User: The target is a homing endonuclease LAGLIDADG domain-containing protein from a Chloroflexota bacterium.

Target sequence: MPASQGRTDDVGEHPSRIRRRLVPDEAQVQIILGSLLGDARIEGGAGARRLSISEAAPRERYVWWKYERLAALADEPPMTRDGRVSFSTIAHPLFDEVIALPRTRLAGLLTALGRSVRRTDELSHGPVRISDLRQDEQCDLIRE

Starting minibinder sequence: MKFESLEDLEKYFKKNKKKAKETGKYEKYLKNVKKYKKSGEKDPQDFRRLEALAKKVVITYKLLNQ

Predicted complex (target, then binder):
């Protein structure tokens, strides 16, 4: 294995640490925030926090929808176990930032996409219409 | 990008093995290919998960080359 100096020059850092430096785009942030205010939970300790997304198995298409949009922010694909389908994001410093904010502040950051994700999570057992999740407009990154 | 079969995946990585190895994710993909091949029942969800792992190899390579 060449000791490459072109990426980070840190022994053993590549590739898992590169993903921690990923900057979520606007849609990804909205999916994250909507999920957190809905069914998802932040797990892990400071510096290693990640978002855990879990739904009842009939909502598998919805979980895969989130997984696919989160792209490089999610690694292991969804797995169904004990009647639930779930996956977790990679560890990311965003989750340390988000866990420190009050829920009302987080809710104020939602655009149409984030509100749709939150609402869809909160319905819990109904079918999911993917078209409703695609109604988000062009949105700025989280700014207030 | 869409892969429709294990054959598509294997063909792609045969041509792109060096790039895949650089990602550090190719080994996990290969481990899951072996697991998939050993399965007596080919659940479509198992292939979907395998395709997802392959896509992680591809996207990781793109990020390394930003």

Model: Every structure and outcome discussed here is computed, and none is measured.

User: Take the starting design as the reference. The binder's R49, in helix 3, rests against the target's W64, P77 and M79. What does R49Y do?

Model: The mutant scores below the reference, which stays as it is. The model finds no reliable placement for it on the target. Arginine's long, flexible chain may follow this nonpolar surface in a way that a rigid ring cannot.

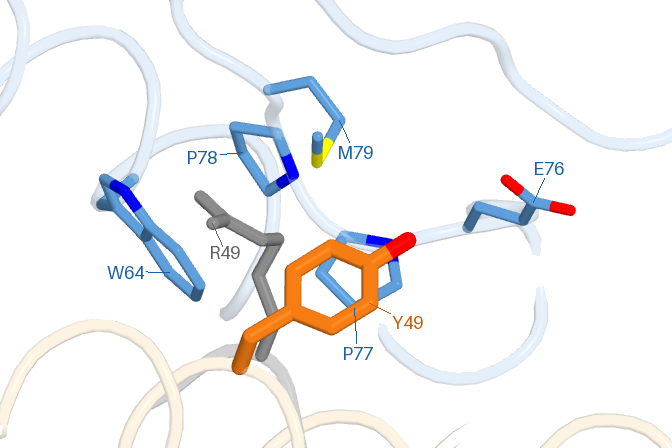
R49Y near the target's W64, P77 and M79, with the old side chain gray, the new one orange and target residues blue. The close-ups each come from a single predicted structure, whose polar contacts are dashed; a bond that most other predictions lack is treated as absent in the text.

User: K56, also in helix 3, lies against the target's Y67 and D75 and hydrogen bonds to the backbone of A71 and A74. How does K56R fare?

Model: By the model, it is far more likely to bind, and it becomes the reference. R56 lies against Y67 and A71, hydrogen bonds to the backbone of both, and forms a salt bridge with the target's E68. Arginine keeps the positive charge while offering a broad, flat tip with more hydrogen bond donors, which probably suits this spot where a target helix gives way to a loop.

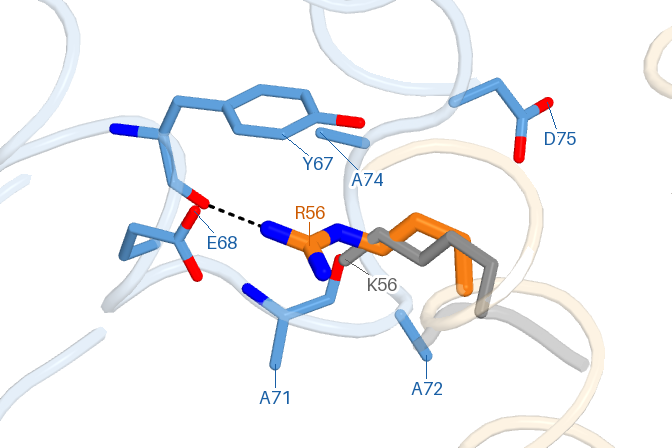
K56R with the target's Y67, E68, A71 and A74.

User: What if R56M replaces that arginine, with its contacts to the target's Y67, E68 and A71?

Model: The score falls far below the reference, so R56 stays. No dependable complex is predicted. Methionine is long and flexible too, but it has no charge and its side chain donates no hydrogen bonds, which suggests that shape alone is not enough here.

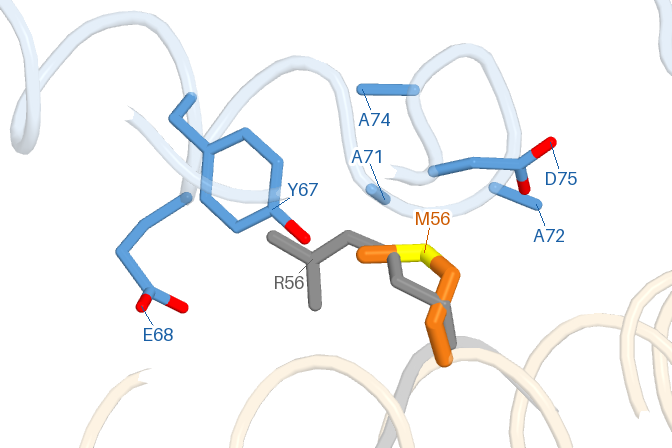
R56M laid onto the reference's pose, near the target's Y67, E68 and A71.

User: Q45, in helix 3 of the binder, only grazes the target's E60. What about Q45E?

Model: This mutant scores above the reference and takes its place, so the design now carries K56R+Q45E. E45 sits near E60, a pairing of negative charges that would normally be unfavorable. Elsewhere, the binder's R56 hydrogen bonds to the side chain of Y67 instead of its backbone, and its L53 loses contact with the target's P77. These contacts do not explain the gain.

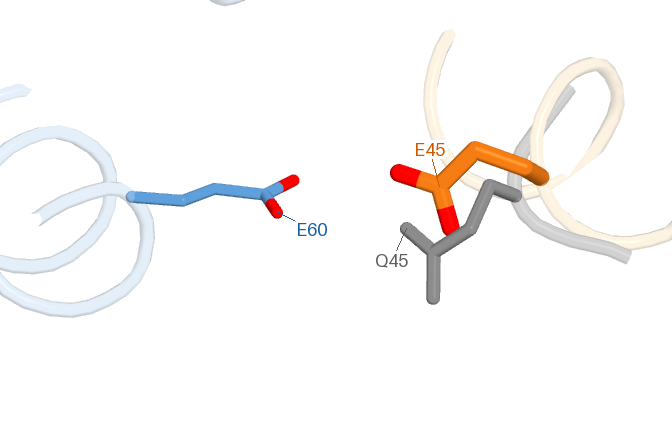
Q45E beside the target's E60.

User: In helix 2, K28 leans on the target's D75 and E76 and forms a salt bridge with D75. How does K28Y compare?

Model: It is predicted to be much less likely to bind, and K28 is kept. The model cannot settle on a binding position. Tyrosine removes a positive charge facing an acidic stretch of loop, and that lost pairing is a plausible cause.

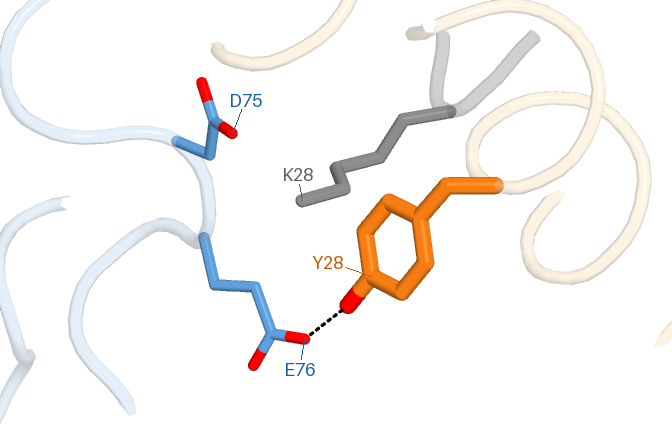
K28Y with the target's D75 and E76.

User: In the current reference, R56 touches the target's Y67, A71 and A74, with hydrogen bonds to Y67 and the A71 backbone. What does R56M do with E45 present?

Model: It again scores far below the reference and is dropped. The placement remains uncertain, so the need for a charged, hydrogen bonding tip seems to hold with either residue at binder position 45.

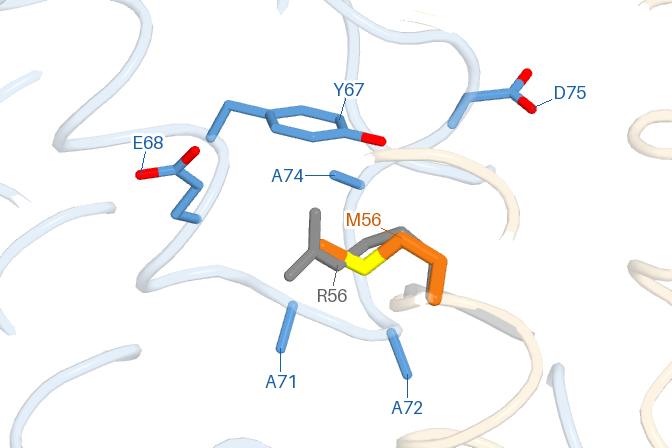
R56M among the target's Y67, A71 and A74.

User: R49 still lies across the target's W64, P77 and M79. What happens with R49S?

Model: The model rates it far less likely to bind, leaving the reference unchanged. No convincing arrangement of the two proteins emerges. Serine is probably too short to cover this surface. Since the bulky tyrosine also loses, size alone does not seem to be what the position needs.

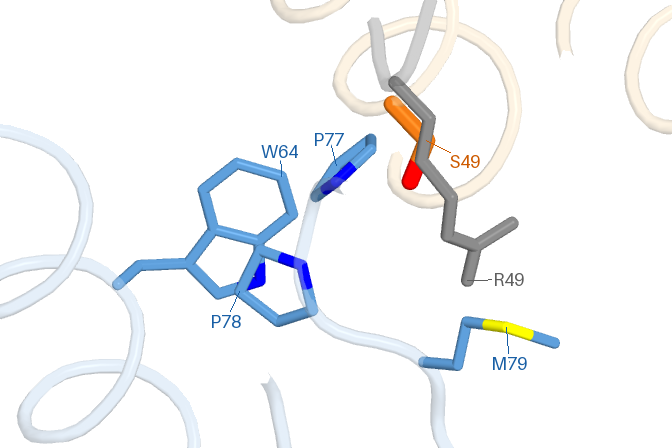
R49S near the target's W64, P77 and M79.

User: Near the end of helix 3, L64 nestles against the target's I18, R21 and L22, and its backbone hydrogen bonds to R21. And L64D?

Model: That mutant lands far below the reference, so L64 stays. D64 forms a salt bridge with R21 but gives up leucine's packing. Other contacts shift too: the binder's K28 gains a salt bridge with E76, while its K25 loses contact with A72 and D75. The new charge pairs apparently cannot make up for losing a hydrophobic side chain against I18 and L22.

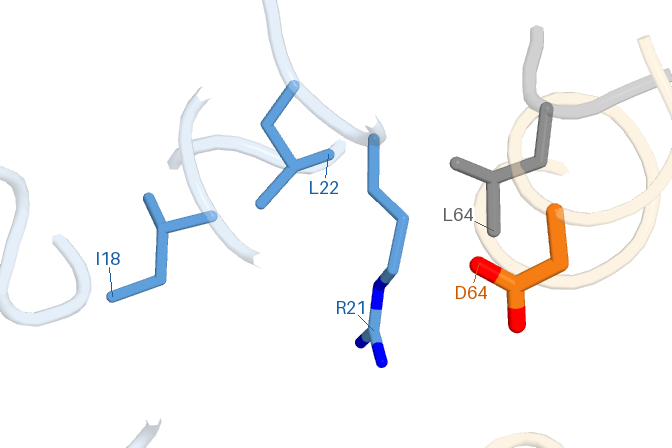
L64D with the target's I18, R21 and L22.

User: D46, in helix 3, has no lasting contact with the target. What is the effect of D46L?

Model: Binding becomes much less likely, by the model, and the mutation is not kept. The mutant has no well-defined position on the target, and direct contacts do not explain why. An aspartate near the start of a helix can stabilize it, so the effect might lie within the binder.

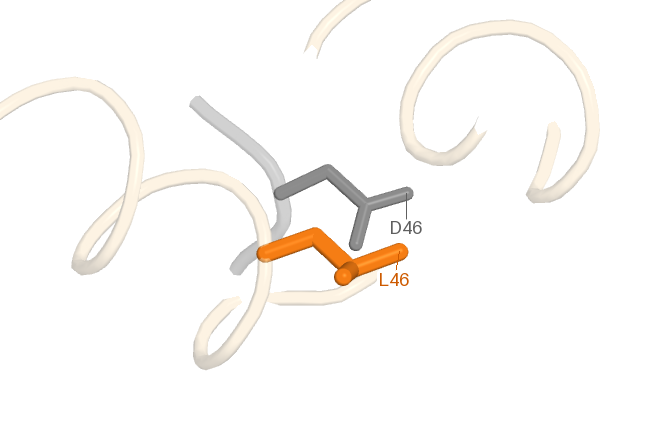
D46L, with no target residue close enough to be drawn.

User: Back at R56, which contacts the target's Y67, A71 and A74, how does R56T do?

Model: It scores far below the reference, and arginine remains. The predicted docking is unreliable. Threonine can hydrogen bond, but it is short and uncharged. Taken with methionine and lysine, this suggests that the site favors reach and a positive tip together, with arginine supplying them best.

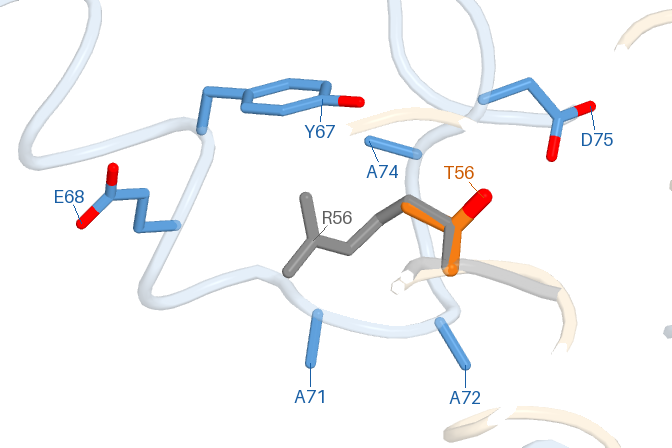
R56T laid onto the reference's pose, near the target's Y67, A71 and A74.

User: What comes of L64K, at the leucine that sits against the target's I18, R21 and L22?

Model: The mutant is far less likely to bind, according to the model, and is set aside. It yields no trustworthy complex. Lysine would bring a positive charge near R21, but negative aspartate loses as well, so the shared cause is more probably the loss of leucine's nonpolar packing.

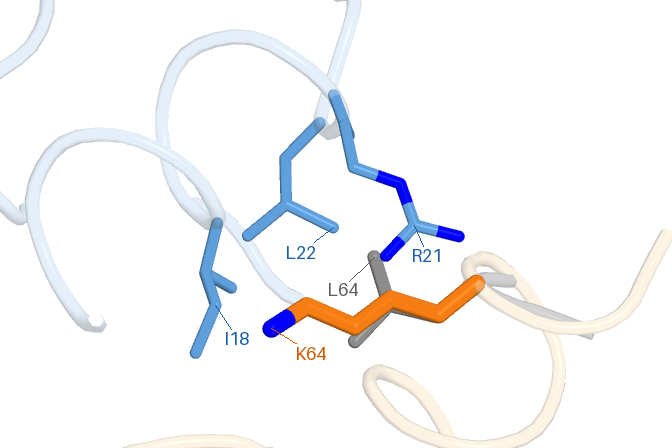
L64K laid onto the reference's pose, beside the target's I18, R21 and L22.

User: L53, in the middle of helix 3, rests on the target's D75. How does L53A turn out?

Model: Its score is far below that of the reference, which keeps L53. The model is unsure where this binder sits. Alanine may leave a gap against the target's loop, or give less support to the neighboring binder side chains.

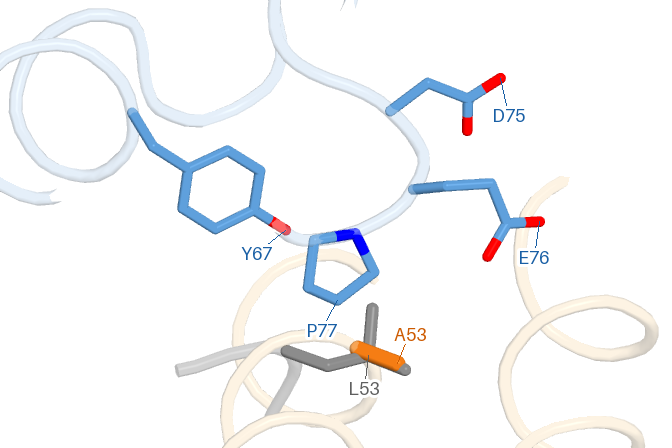
L53A with the target's Y67, D75, E76 and P77.

User: L63, near the end of helix 3, rests on the target's L22. How does L63A turn out?

Model: This one scores far above the reference and replaces it, giving K56R+Q45E+L63A. A63 only brushes the target's L22 and A72. Farther along the binder, R48 gains a salt bridge with E60, the A52 backbone hydrogen bonds to Y67, and R56 comes to rest on D75. The salt bridge from K25 to D75 and the hydrogen bond from R56 to the Y67 side chain are lost. A smaller residue may let the helix seat itself better, though the local contacts alone do not account for the gain.

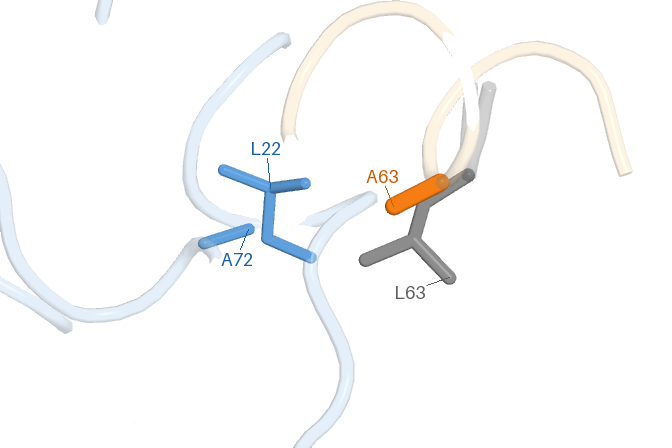
L63A with the target's L22 and A72.

User: The binder's A52, in helix 3, fits against the target's W64, Y67 and P77, with that backbone hydrogen bond to Y67. What does A52W do?

Model: It is much less likely to bind, by the model, so A52 stays. W52 touches the same residues and also E68, but the hydrogen bond to Y67 disappears, and the binder's K25 and K28 rearrange along the target's loop. The large ring probably keeps the helix from approaching as closely as alanine allows, despite the added contact.

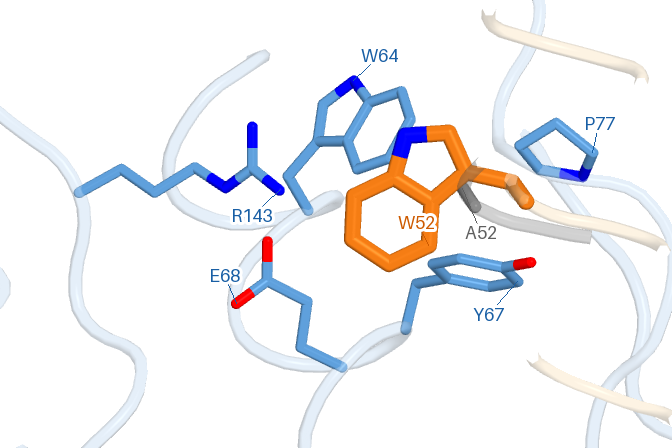
A52W with the target's W64, Y67, E68 and P77.

User: In this reference, R49 touches the target's P77 and M79. How does R49Y compare here?

Model: It scores far below the reference and is not carried forward. As in the starting design, it has no reliable placement, so the accumulated mutations do not appear to make this site any more accepting of a ring.

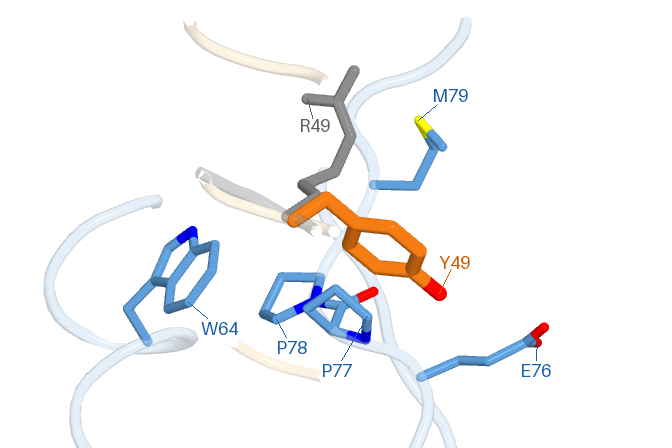
R49Y laid onto the reference's pose, near the target's P77 and M79.

User: And R49I, at that same contact with the target's P77 and M79?

Model: The model finds it far less likely to bind, and R49 is retained. The complex is again uncertain. Isoleucine is hydrophobic, but shorter than arginine and branched near the backbone. With tyrosine and serine also losing, arginine's flexible reach or its charge seems to matter, and these mutants do not separate the two.

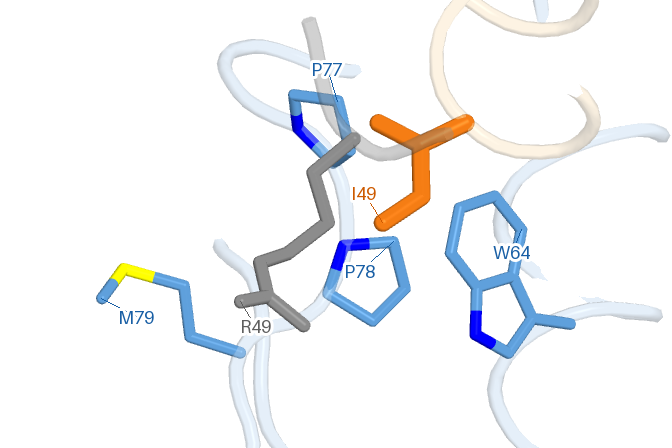
R49I near the target's W64, P77 and M79.

User: Which design is best overall?

Model: The one carrying Q45E+K56R+L63A. It scores far above the starting design, and its interface is predicted with confidence.

Final sequence: MKFESLEDLEKYFKKNKKKAKETGKYEKYLKNVKKYKKSGEKDPEDFRRLEALAKRVVITYKALNQ

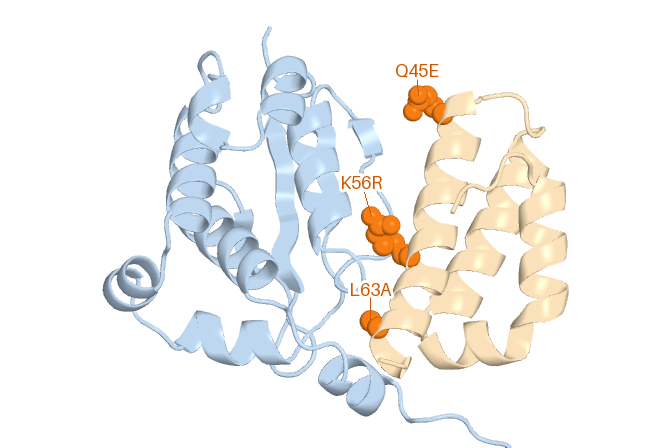
The final complex, with the target pale blue, the binder pale orange and the side chains that differ from the start as orange spheres.

User: What does this target want from a binder?

Model: The predictions favor a helix laid across the target's W64 and Y67 and the stretch from A71 to M79. On that helix they favor arginine at binder position 56, to hydrogen bond with the backbone of Y67 and A71, and arginine at 49, to lie over P77 and M79. Position 52 does better with a small alanine than with tryptophan, while leucine suits 53 against D75 and 64 against I18, R21 and L22.

From helix 2, lysine at 28 pairs with the target's acidic loop at D75. The final model also has the binder's K25 on that loop and its R48 paired with E60, though neither is tested by mutation. Alanine at 63, glutamate at 45 and aspartate at 46 are favored for less clear reasons.

The changes the predictions disfavor are removing the positive side chains at 28, 49 or 56, crowding 52, trimming 53, charging 64 and putting leucine at 46.